Researcher: The target is a bacterial acyl-CoA thioesterase, or possibly one domain of it: MISYTFSTKVFYKDIDKMGIVYYSRYLEFFEQARTETLNNINLKIKNLEILGFYLPVIKVECTYLKSVRLEDIINIKCRIFSIPKSKLRFDYDVYKNDEKVKVASGFTEHAFLNIKKNKPVKPPTSLLNKIKAYF

The starting design is a 90-residue minibinder: MLKIKTKNHIFELTEDEKNIYLRADGGDPVVFSPKDTKEENKEKLLAFPEIVLDEDDGITAKEFAKEVVKEMKENFNLGKIIDLKIEDFN

Predicted starting complex, target first:
């Protein structure tokens, strides 16, 4: 299993008129967390793109449990539970109060796309071998 | 075919009439073509070992890139044409 926790502070740009984090901001928090998760295992998205592969999001879900307010510090635990076969899945659990209070959960699914061919492909072997090392 | 071995990986260099191919552990190739720019070649040759190498392989991505350029130049016809120099990774 791969797991990494990304932490960030909520700023005014994240807040809606009700004084809580606007729902779509959680998708941006997911993106930050998965980017750092991949960086932590030396599987940087920029290097995959240089090698000709793109990881578009093809599905996202977010469940909102509790509100988050200005200057709250949130922790986004990002996990990969399985070796990808056709798609790469990230699961997210979002906390406040130093991981004591769960405020949201969700997942993203990503296709592997060959950039030059603009076609779905199976996971690159270099990516598979890197991920397999954690299982 | 030419092999470059690290502690944890076997890399293979091959060429055909058009390209040089670099593979790790029998996987998908990274392709080097005479039409590629120096910048494209440099980026690919750093990005690949940054993904493949383990921390304990005993060689950095830059050191690996230098060795690949050396082997391309010494052993492959297209290696004299591919726009790369060892100094590009200093």
């Amino acid at each position: 299993m791969i797991s990494y926790t990304f932490s960030t502070k909520v700023f005014y740009k994240d807040i809606d008129k009700m004084g809580i984090v606007y729902y779509s901001r959680y998708l941006e928090f997911f993106e930050q967390a998965r980017t750092e998760t991949l960086n932590n295992i030396n599987l940087k998205i920029k290097n995959l793109e240089i090698l000709g592969f793109y990881l578009p999001v093809i599905k996202v879900e977010c469940t909102y449990l509790k509100s988050v307010r200005l200057e709250d510090i949130i922790n986004i635990k990002c996990r990969i539970f399985s070796i990808p076969k056709s798609k790469l899945r990230f699961d997210y659990d979002v906390y406040k109060n130093d991981e004591k209070v769960k405020v949201a959960s969700g997942f993203t699914e990503h296709a592997f796309l060959n950039i030059k061919k603009n076609k779905p492909v199976k996971p690159p072997t270099s990516l598979l071998n890197k991920i397999k090392a954690y299982f | 075919m030419l092999k470059i071995k690290t502690k944890n990986h076997i890399f293979e260099l091959t060429e055909d009439e058009k390209n040089i191919y670099l593979r790790a552990d029998g996987g998908d190739p990274v392709v080097f073509s005479p039409k590629d720019t120096k910048e494209e070649n440099k980026e690919k040759l750093l990005a690949f070992p940054e993904i493949v190498l383990d921390e304990d392989d005993g060689i950095t991505a830059k050191e690996f890139a230098k060795e690949v350029v050396k082997e391309m130049k010494e052993n492959f016809n297209l290696g004299k044409i591919i726009d790369l120099k060892i100094e590009d990774f200093n």

Where do they meet?

Modeller: The complexes are computed models, so every binding outcome is a prediction rather than a measurement. The target offers a hydrophobic patch of Leu43, Leu48, Ile50 and Leu51 around Asn47, beside a polar helical stretch bearing Thr125, Ser126 and Lys130. The binder covers the patch with its first helix and Val30 from a strand. From its loops, Asp28 hydrogen-bonds to target Thr125, and Asp54 forms a salt bridge with target Lys130.

Researcher: Binder Val52, in the first helix, only grazes target Ser126 and Lys130. Can the Val52Tyr variant out-bind the starting design?

Modeller: No, it is predicted to fall far short. No reliable binding arrangement emerges, so perhaps the interface as it stands cannot accommodate the large ring. The starting design remains the current lead.

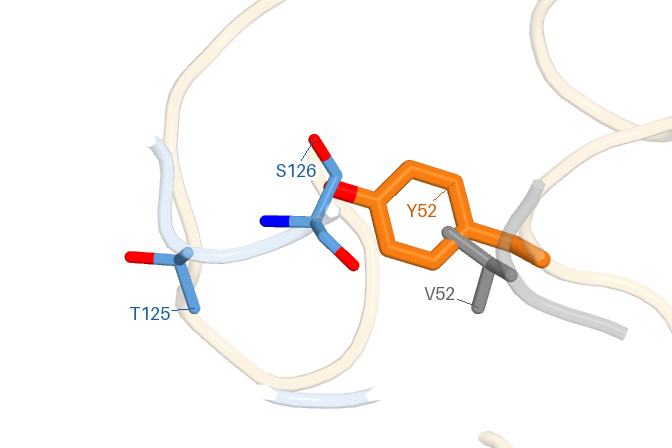
Val52Tyr beside target Thr125 and Ser126, with the old side chain gray, the new one orange and target residues blue. Here and below, any dashes link polar atoms that lie close in one sampled model; the text counts only contacts that most of the models share.

Researcher: Binder Leu53, in a loop, hydrogen-bonds through its backbone to target Lys130. Is it true that Leu53Arg would leave binding unaffected?

Modeller: No, predicted binding drops sharply, and the binder's placement becomes uncertain. Arginine has the same backbone groups, so the trouble may be losing leucine's hydrophobic support for the loop, perhaps compounded by a positive charge near that lysine.

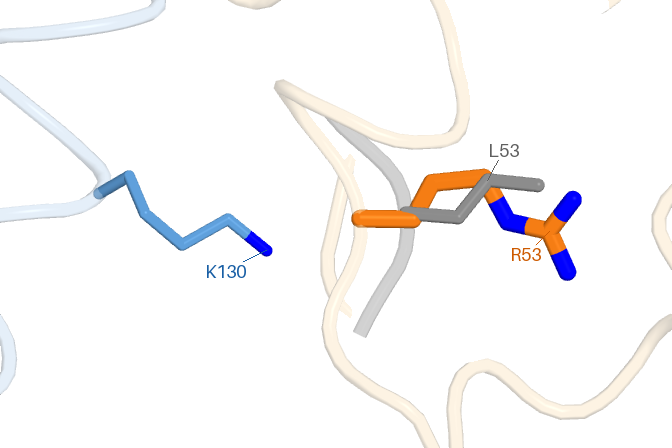
Leu53Arg with target Lys130.

Researcher: Binder Ile51, in the helix, rests against target Leu43, Asn47, Leu48 and Ser126, and its backbone bonds to Lys130. What happens to binding if we go with Ile51Leu?

Modeller: Nothing really; the prediction is roughly unchanged. Leucine keeps those contacts except the one with target Asn47, so a similarly sized aliphatic group seems to serve about as well. The current lead keeps isoleucine.

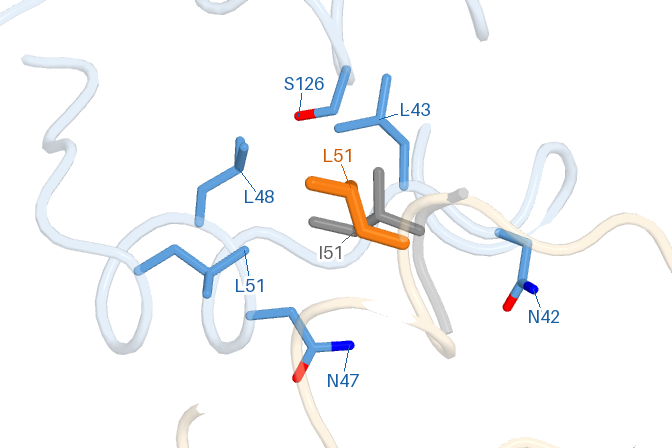
Ile51Leu among target Leu43, Asn47, Leu48 and Ser126.

Researcher: Binder Ala47, also in the helix, sits against target Asn47, Ile50 and Leu51. Explain whether Ala47Met gains or loses affinity compared with the current lead.

Modeller: It loses a great deal of predicted affinity, and no convincing complex forms. Alanine's methyl group probably fills the available space already, so a longer side chain would push the helix away.

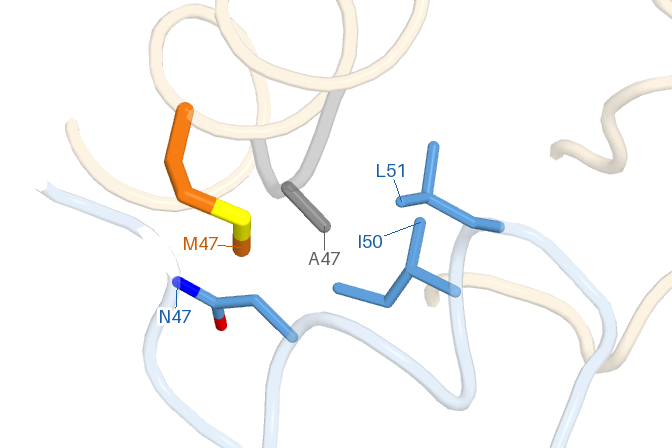
Ala47Met facing target Asn47, Ile50 and Leu51.

Researcher: Binder Glu43 lies against target Ile50 from the same helix. Can the Glu43Pro variant out-bind the current lead?

Modeller: No, it falls far short in the prediction, with no dependable docking. Proline lacks the amide hydrogen that helical bonding needs, so it may distort the helix as well as remove glutamate's contact.

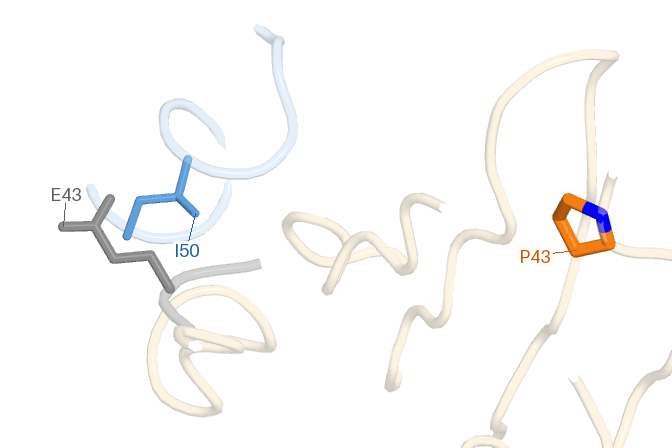
Glu43Pro near target Ile50, overlaid on the earlier design's pose.

Researcher: Returning to binder Ile51, nestled against target Leu43 and Leu48, is it true that Ile51Phe would leave binding unaffected?

Modeller: No, modelled binding drops steeply, and the binder has no well-defined position. Since leucine is tolerated, the likely problem is the bulk and rigidity of the aromatic ring.

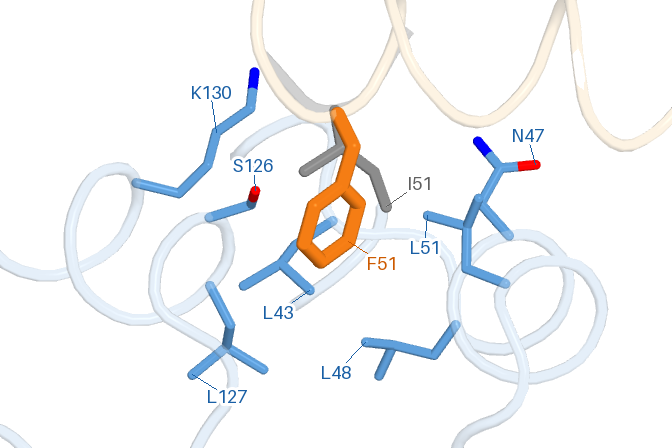
Ile51Phe among target Leu43, Leu48, Leu51 and Leu127.

Researcher: Binder Gly27, in a loop, brushes target Thr125, while binder Glu43 meets target Ile50. What happens if we combine Gly27Pro and Glu43Val?

Modeller: Predicted binding gets much weaker, leaving no trustworthy contacts to inspect. Proline could restrict the loop, and beta-branched valine suits helices poorly, but the two effects cannot be separated here.

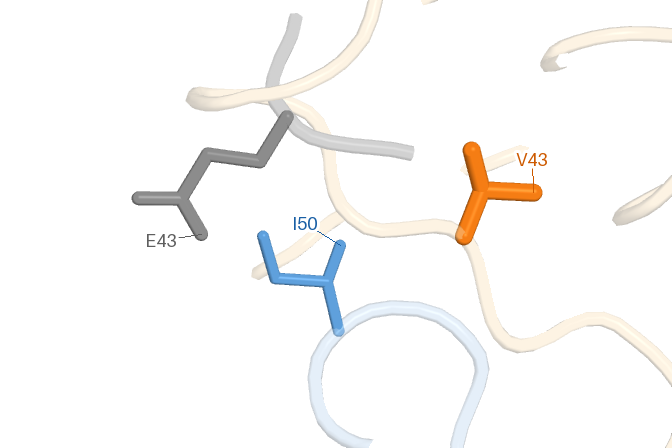
Glu43Val near target Ile50, overlaid on the earlier design's pose.

Researcher: Binder Phe48, in the helix, touches target Leu51, next to where binder Glu43 meets target Ile50. Does Glu43Lys with Phe48Val gain or lose affinity?

Modeller: It loses predicted affinity, and the docking is uncertain. Either the charge reversal or the smaller hydrophobic side chain could be responsible.

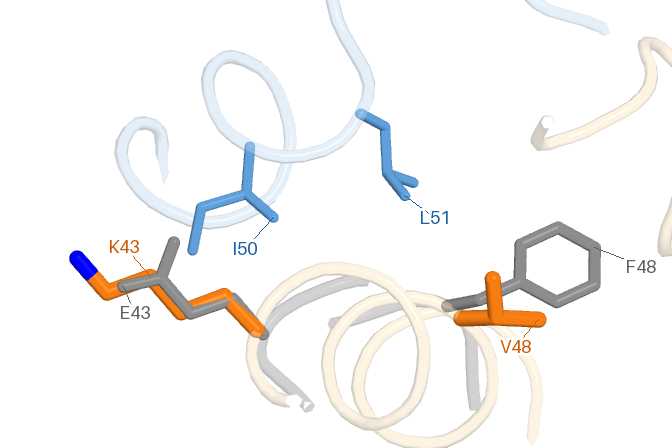
Glu43Lys and Phe48Val with target Ile50 and Leu51.

Researcher: Binder Leu53 has that backbone bond to target Lys130. Can the Leu53Gln variant out-bind the current lead?

Modeller: No, it is expected to fall far short, with no credible bound arrangement. Glutamine is neutral, so charge alone cannot explain both results here. Leucine's hydrophobic side chain may hold the loop in shape, though its target contacts don't establish that.

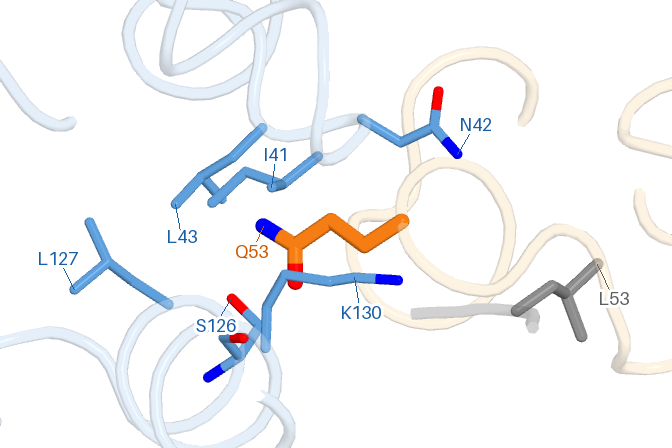
Leu53Gln overlaid on the earlier design's pose, near target Leu43, Leu127 and Lys130.

Researcher: In the binder helix, Glu40 has no lasting target contact, while Ile51 touches target Leu43, Asn47, Leu48 and Ser126. Is it true that Glu40Arg with Ile51Met would leave binding unaffected?

Modeller: No, predicted binding rises, and this variant becomes the current lead. Binder Arg40 hydrogen-bonds to the backbone of target Ile50. Binder Met51 contacts target Leu43, Leu48 and Leu51 and keeps the backbone bond to Lys130, which binder Val52's backbone now also engages. Arginine's reach and methionine's flexibility could both help, but neither is tested alone.

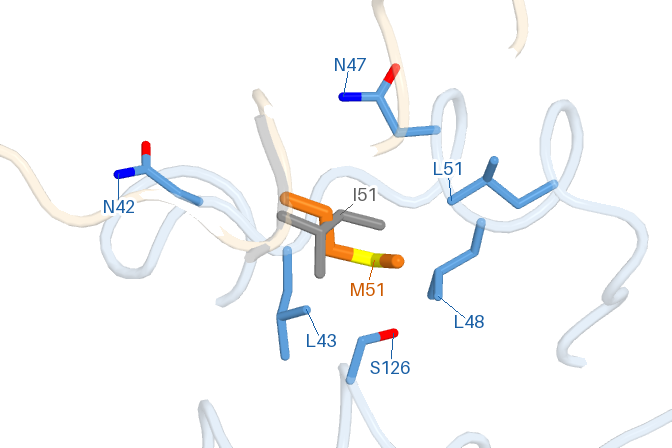
Ile51Met among target Leu43, Asn47, Leu48 and Leu51.

Researcher: Binder Ala47 is the small residue facing target Asn47, Ile50 and Leu51. What happens to binding with Ala47Val?

Modeller: It gets much weaker in the prediction, and the binder finds no clear seat. Even this modest enlargement is disfavored, which supports the idea of a tight fit around alanine.

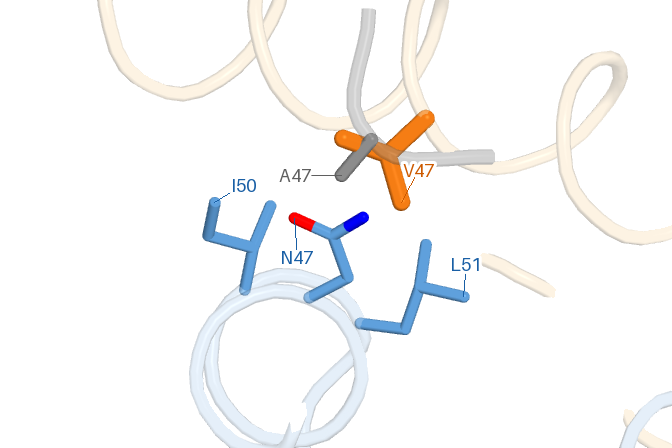
Ala47Val facing target Asn47, Ile50 and Leu51.

Researcher: Binder Asp28 touches and hydrogen-bonds to target Thr125, and binder Arg40 bonds to target Ile50's backbone. Explain whether Asp28Glu with Arg40Glu gains or loses affinity.

Modeller: It loses computed affinity. Binder Glu28 still bonds to target Thr125 but now leans on Pro124. Binder Glu40 makes no stable contact, and binder Val52 loses its bond to target Lys130. Removing arginine's bond is a plausible cause, though the longer acid in the loop may matter too.

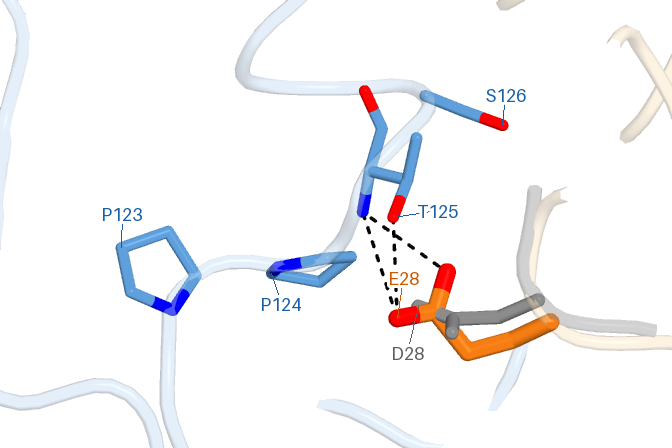
Asp28Glu beside target Pro123, Pro124, Thr125 and Ser126.

Researcher: Binder Gly27 skims target Thr125, and binder Glu43 rests on target Ile50. Can a variant with Gly27Phe and Glu43Leu out-bind the current lead?

Modeller: No, it is predicted to fall far short. Binder Phe27 reaches target Ser126, binder Leu43 keeps touching target Ile50, and binder Met51 picks up target Asn47. However, binder Val30 leaves target Leu51, and binder Val52 and Asp54 lose their bonds to target Lys130. The new contacts seem to cost more elsewhere than they add.

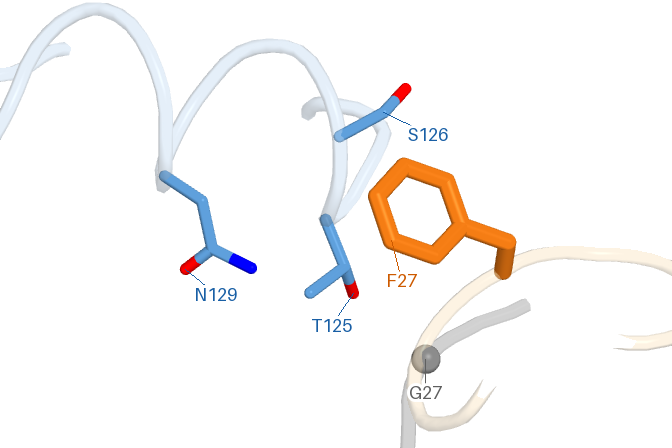
Gly27Phe beside target Thr125, Ser126 and Asn129.

Researcher: Asn90, at the binder's C-terminus, has no persistent target contact. Is it true that Asn90Gln would leave binding unaffected?

Modeller: Yes, predicted binding is essentially unaffected. Glutamine makes no lasting contact either, as one might expect for a conservative change away from the interface. It is not carried forward.

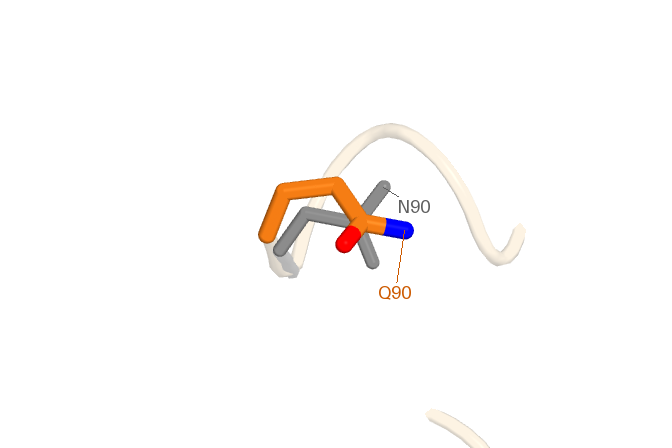
Asn90Gln, with no target residue close enough to draw.

Researcher: Binder Glu43 and Phe48 touch target Ile50 and Leu51, respectively. What happens if we go with Glu43Val and Phe48Leu?

Modeller: Modelled binding gets much weaker, with no reliable complex. Valine may unsettle the helix, and leucine may cover the patch less well than the aromatic ring.

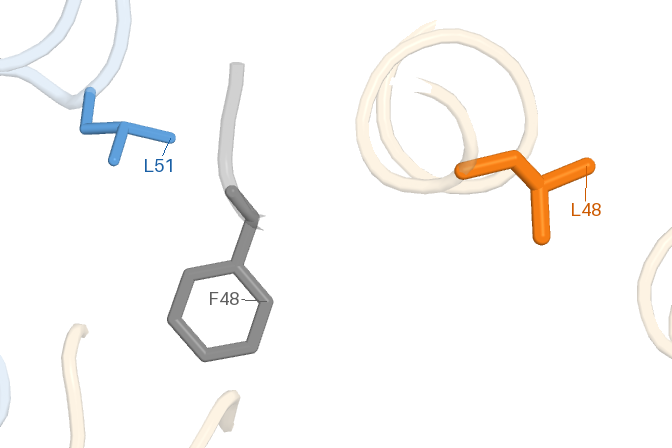
Phe48Leu near target Leu51, overlaid on the earlier design's pose.

Researcher: At those same contacts with target Ile50 and Leu51, does Glu43Met with Phe48Leu gain or lose affinity against the current lead?

Modeller: It loses predicted affinity. Both new side chains keep their target partners, but binder Arg40 loses its bond to target Ile50. The loss is milder than with valine at binder position 43, consistent with methionine suiting a helix better. Which mutation causes the remaining deficit is unresolved.

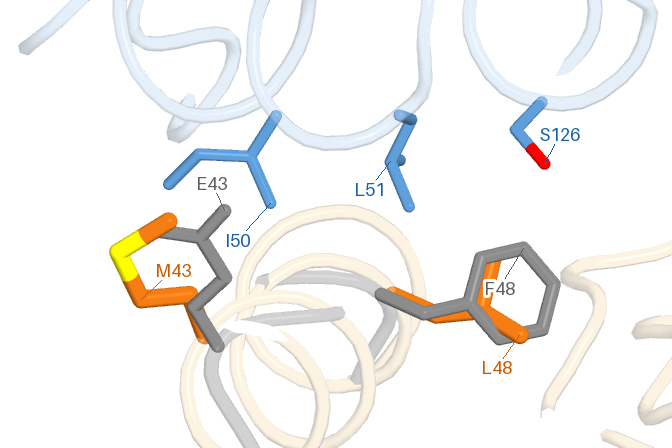
Phe48Leu and Glu43Met with target Ile50, Leu51 and Ser126.

Researcher: In the current lead, which carries Arg40 and Met51, binder Val52 bonds through its backbone to target Lys130. Can the Val52Tyr variant out-bind this lead?

Modeller: Yes, the prediction says it can, and it becomes the current lead. Binder Tyr52 lies against target Ser126 and Asn129 and hydrogen-bonds to the serine's backbone. Binder Met51 trades target Leu51 for Ser126, and its backbone bond moves from target Lys130 to Asn129. That lysine now bonds to binder Glu50's backbone and loses its salt bridge with binder Asp54.

The same mutation is strongly disfavored in the starting design, so Glu40Arg, Ile51Met or both apparently let the interface adjust around the ring.

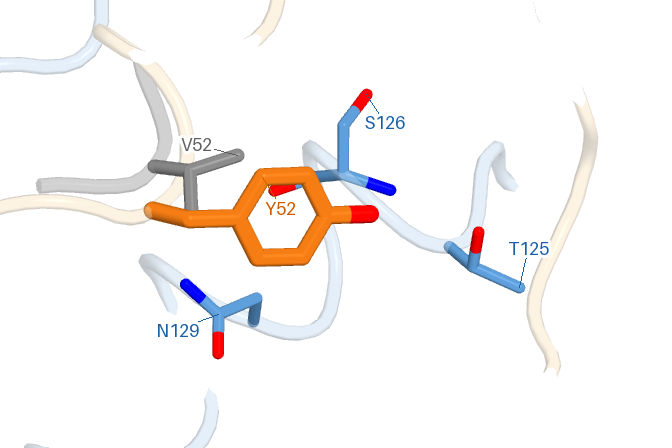
Val52Tyr beside target Thr125, Ser126 and Asn129.

Researcher: Binder Pro49 is in the helix but makes no sustained target contact. Is it true that Pro49Leu would leave binding unaffected?

Modeller: No, predicted binding rises, and the mutation joins the current lead. Leucine makes no sustained contact either, so contacts don't explain the gain. Replacing proline may steady the helix that presents the neighboring residues.

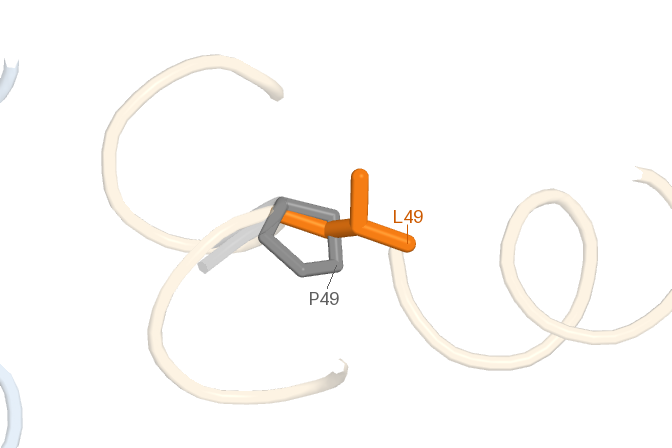
Pro49Leu, with no target residue close enough to draw.

Researcher: Binder Arg40 bonds to target Ile50, and binder Tyr52 engages target Ser126 and Asn129. What happens if we go with Arg40Glu and Tyr52Val?

Modeller: Predicted binding gets much weaker, so the current lead stands. Binder Glu40 has no stable partner, and binder Val52 scarcely reaches target Lys130. Binder Met51 returns to target Leu51 and Lys130 and binder Asp54 regains its salt bridge, while the backbone bonds from binder Glu50 to target Lys130 and binder Met51 to target Asn129 disappear. The restored contacts apparently cannot make up for losing arginine and tyrosine together.

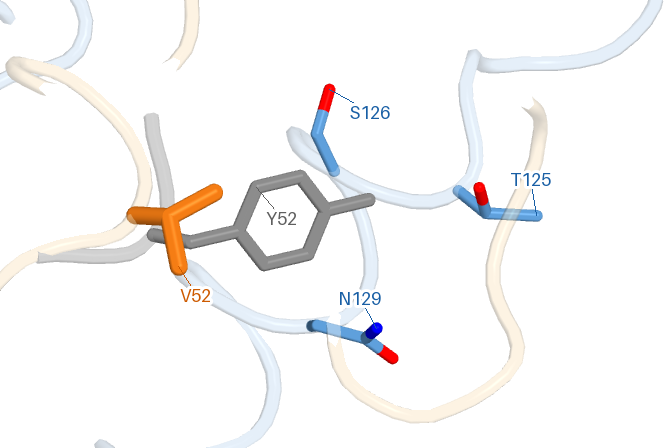
Tyr52Val beside target Thr125, Ser126 and Asn129.

Researcher: Which design comes out best overall?

Modeller: The one carrying Glu40Arg, Pro49Leu, Ile51Met and Val52Tyr. It is predicted to bind far better than the starting design, with a confidently modelled interface. Its sequence is: MLKIKTKNHIFELTEDEKNIYLRADGGDPVVFSPKDTKERNKEKLLAFLEMYLDEDDGITAKEFAKEVVKEMKENFNLGKIIDLKIEDFN

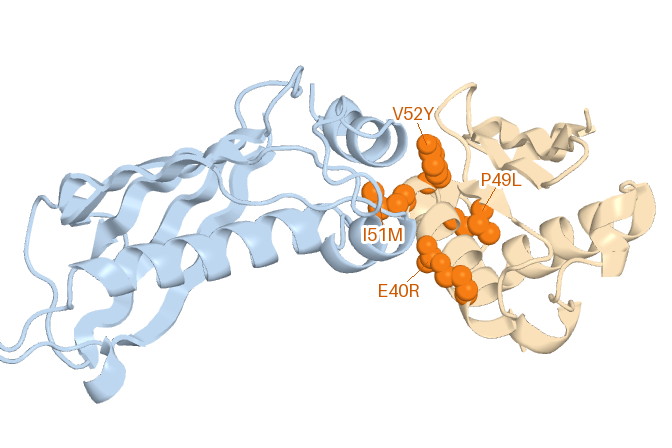
The whole final complex, with the target pale blue, the binder pale orange and side chains that differ from the start as orange spheres.

Researcher: What does this target want from a binder?

Modeller: The predictions favor a helix fitted closely to the hydrophobic patch. On the binder, that means tiny alanine at 47 and an aliphatic side chain at 51, with methionine there favored alongside an arginine at 40 that reaches target Ile50's backbone. With that pair present, tyrosine at 52 extends the interface across target Ser126 and Asn129, and leucine then does better than proline at 49.

They also favor keeping binder Val30 and Phe48 against target Leu51, binder Glu43 against target Ile50, and hydrogen bonds from binder Asp28 to target Thr125 and binder Glu50 to target Asn47 and Lys130. That evidence is softer, since binder Val30 and Glu50 are never varied and the others mostly change in pairs.

The binder changes to avoid, by these predictions, are larger residues at 47, phenylalanine at 51, proline at 43, polar replacements for Leu53, and replacing Glu43 together with Gly27 or Phe48. Tyrosine at 52 is also disfavored when the rest of the starting helix is left unchanged.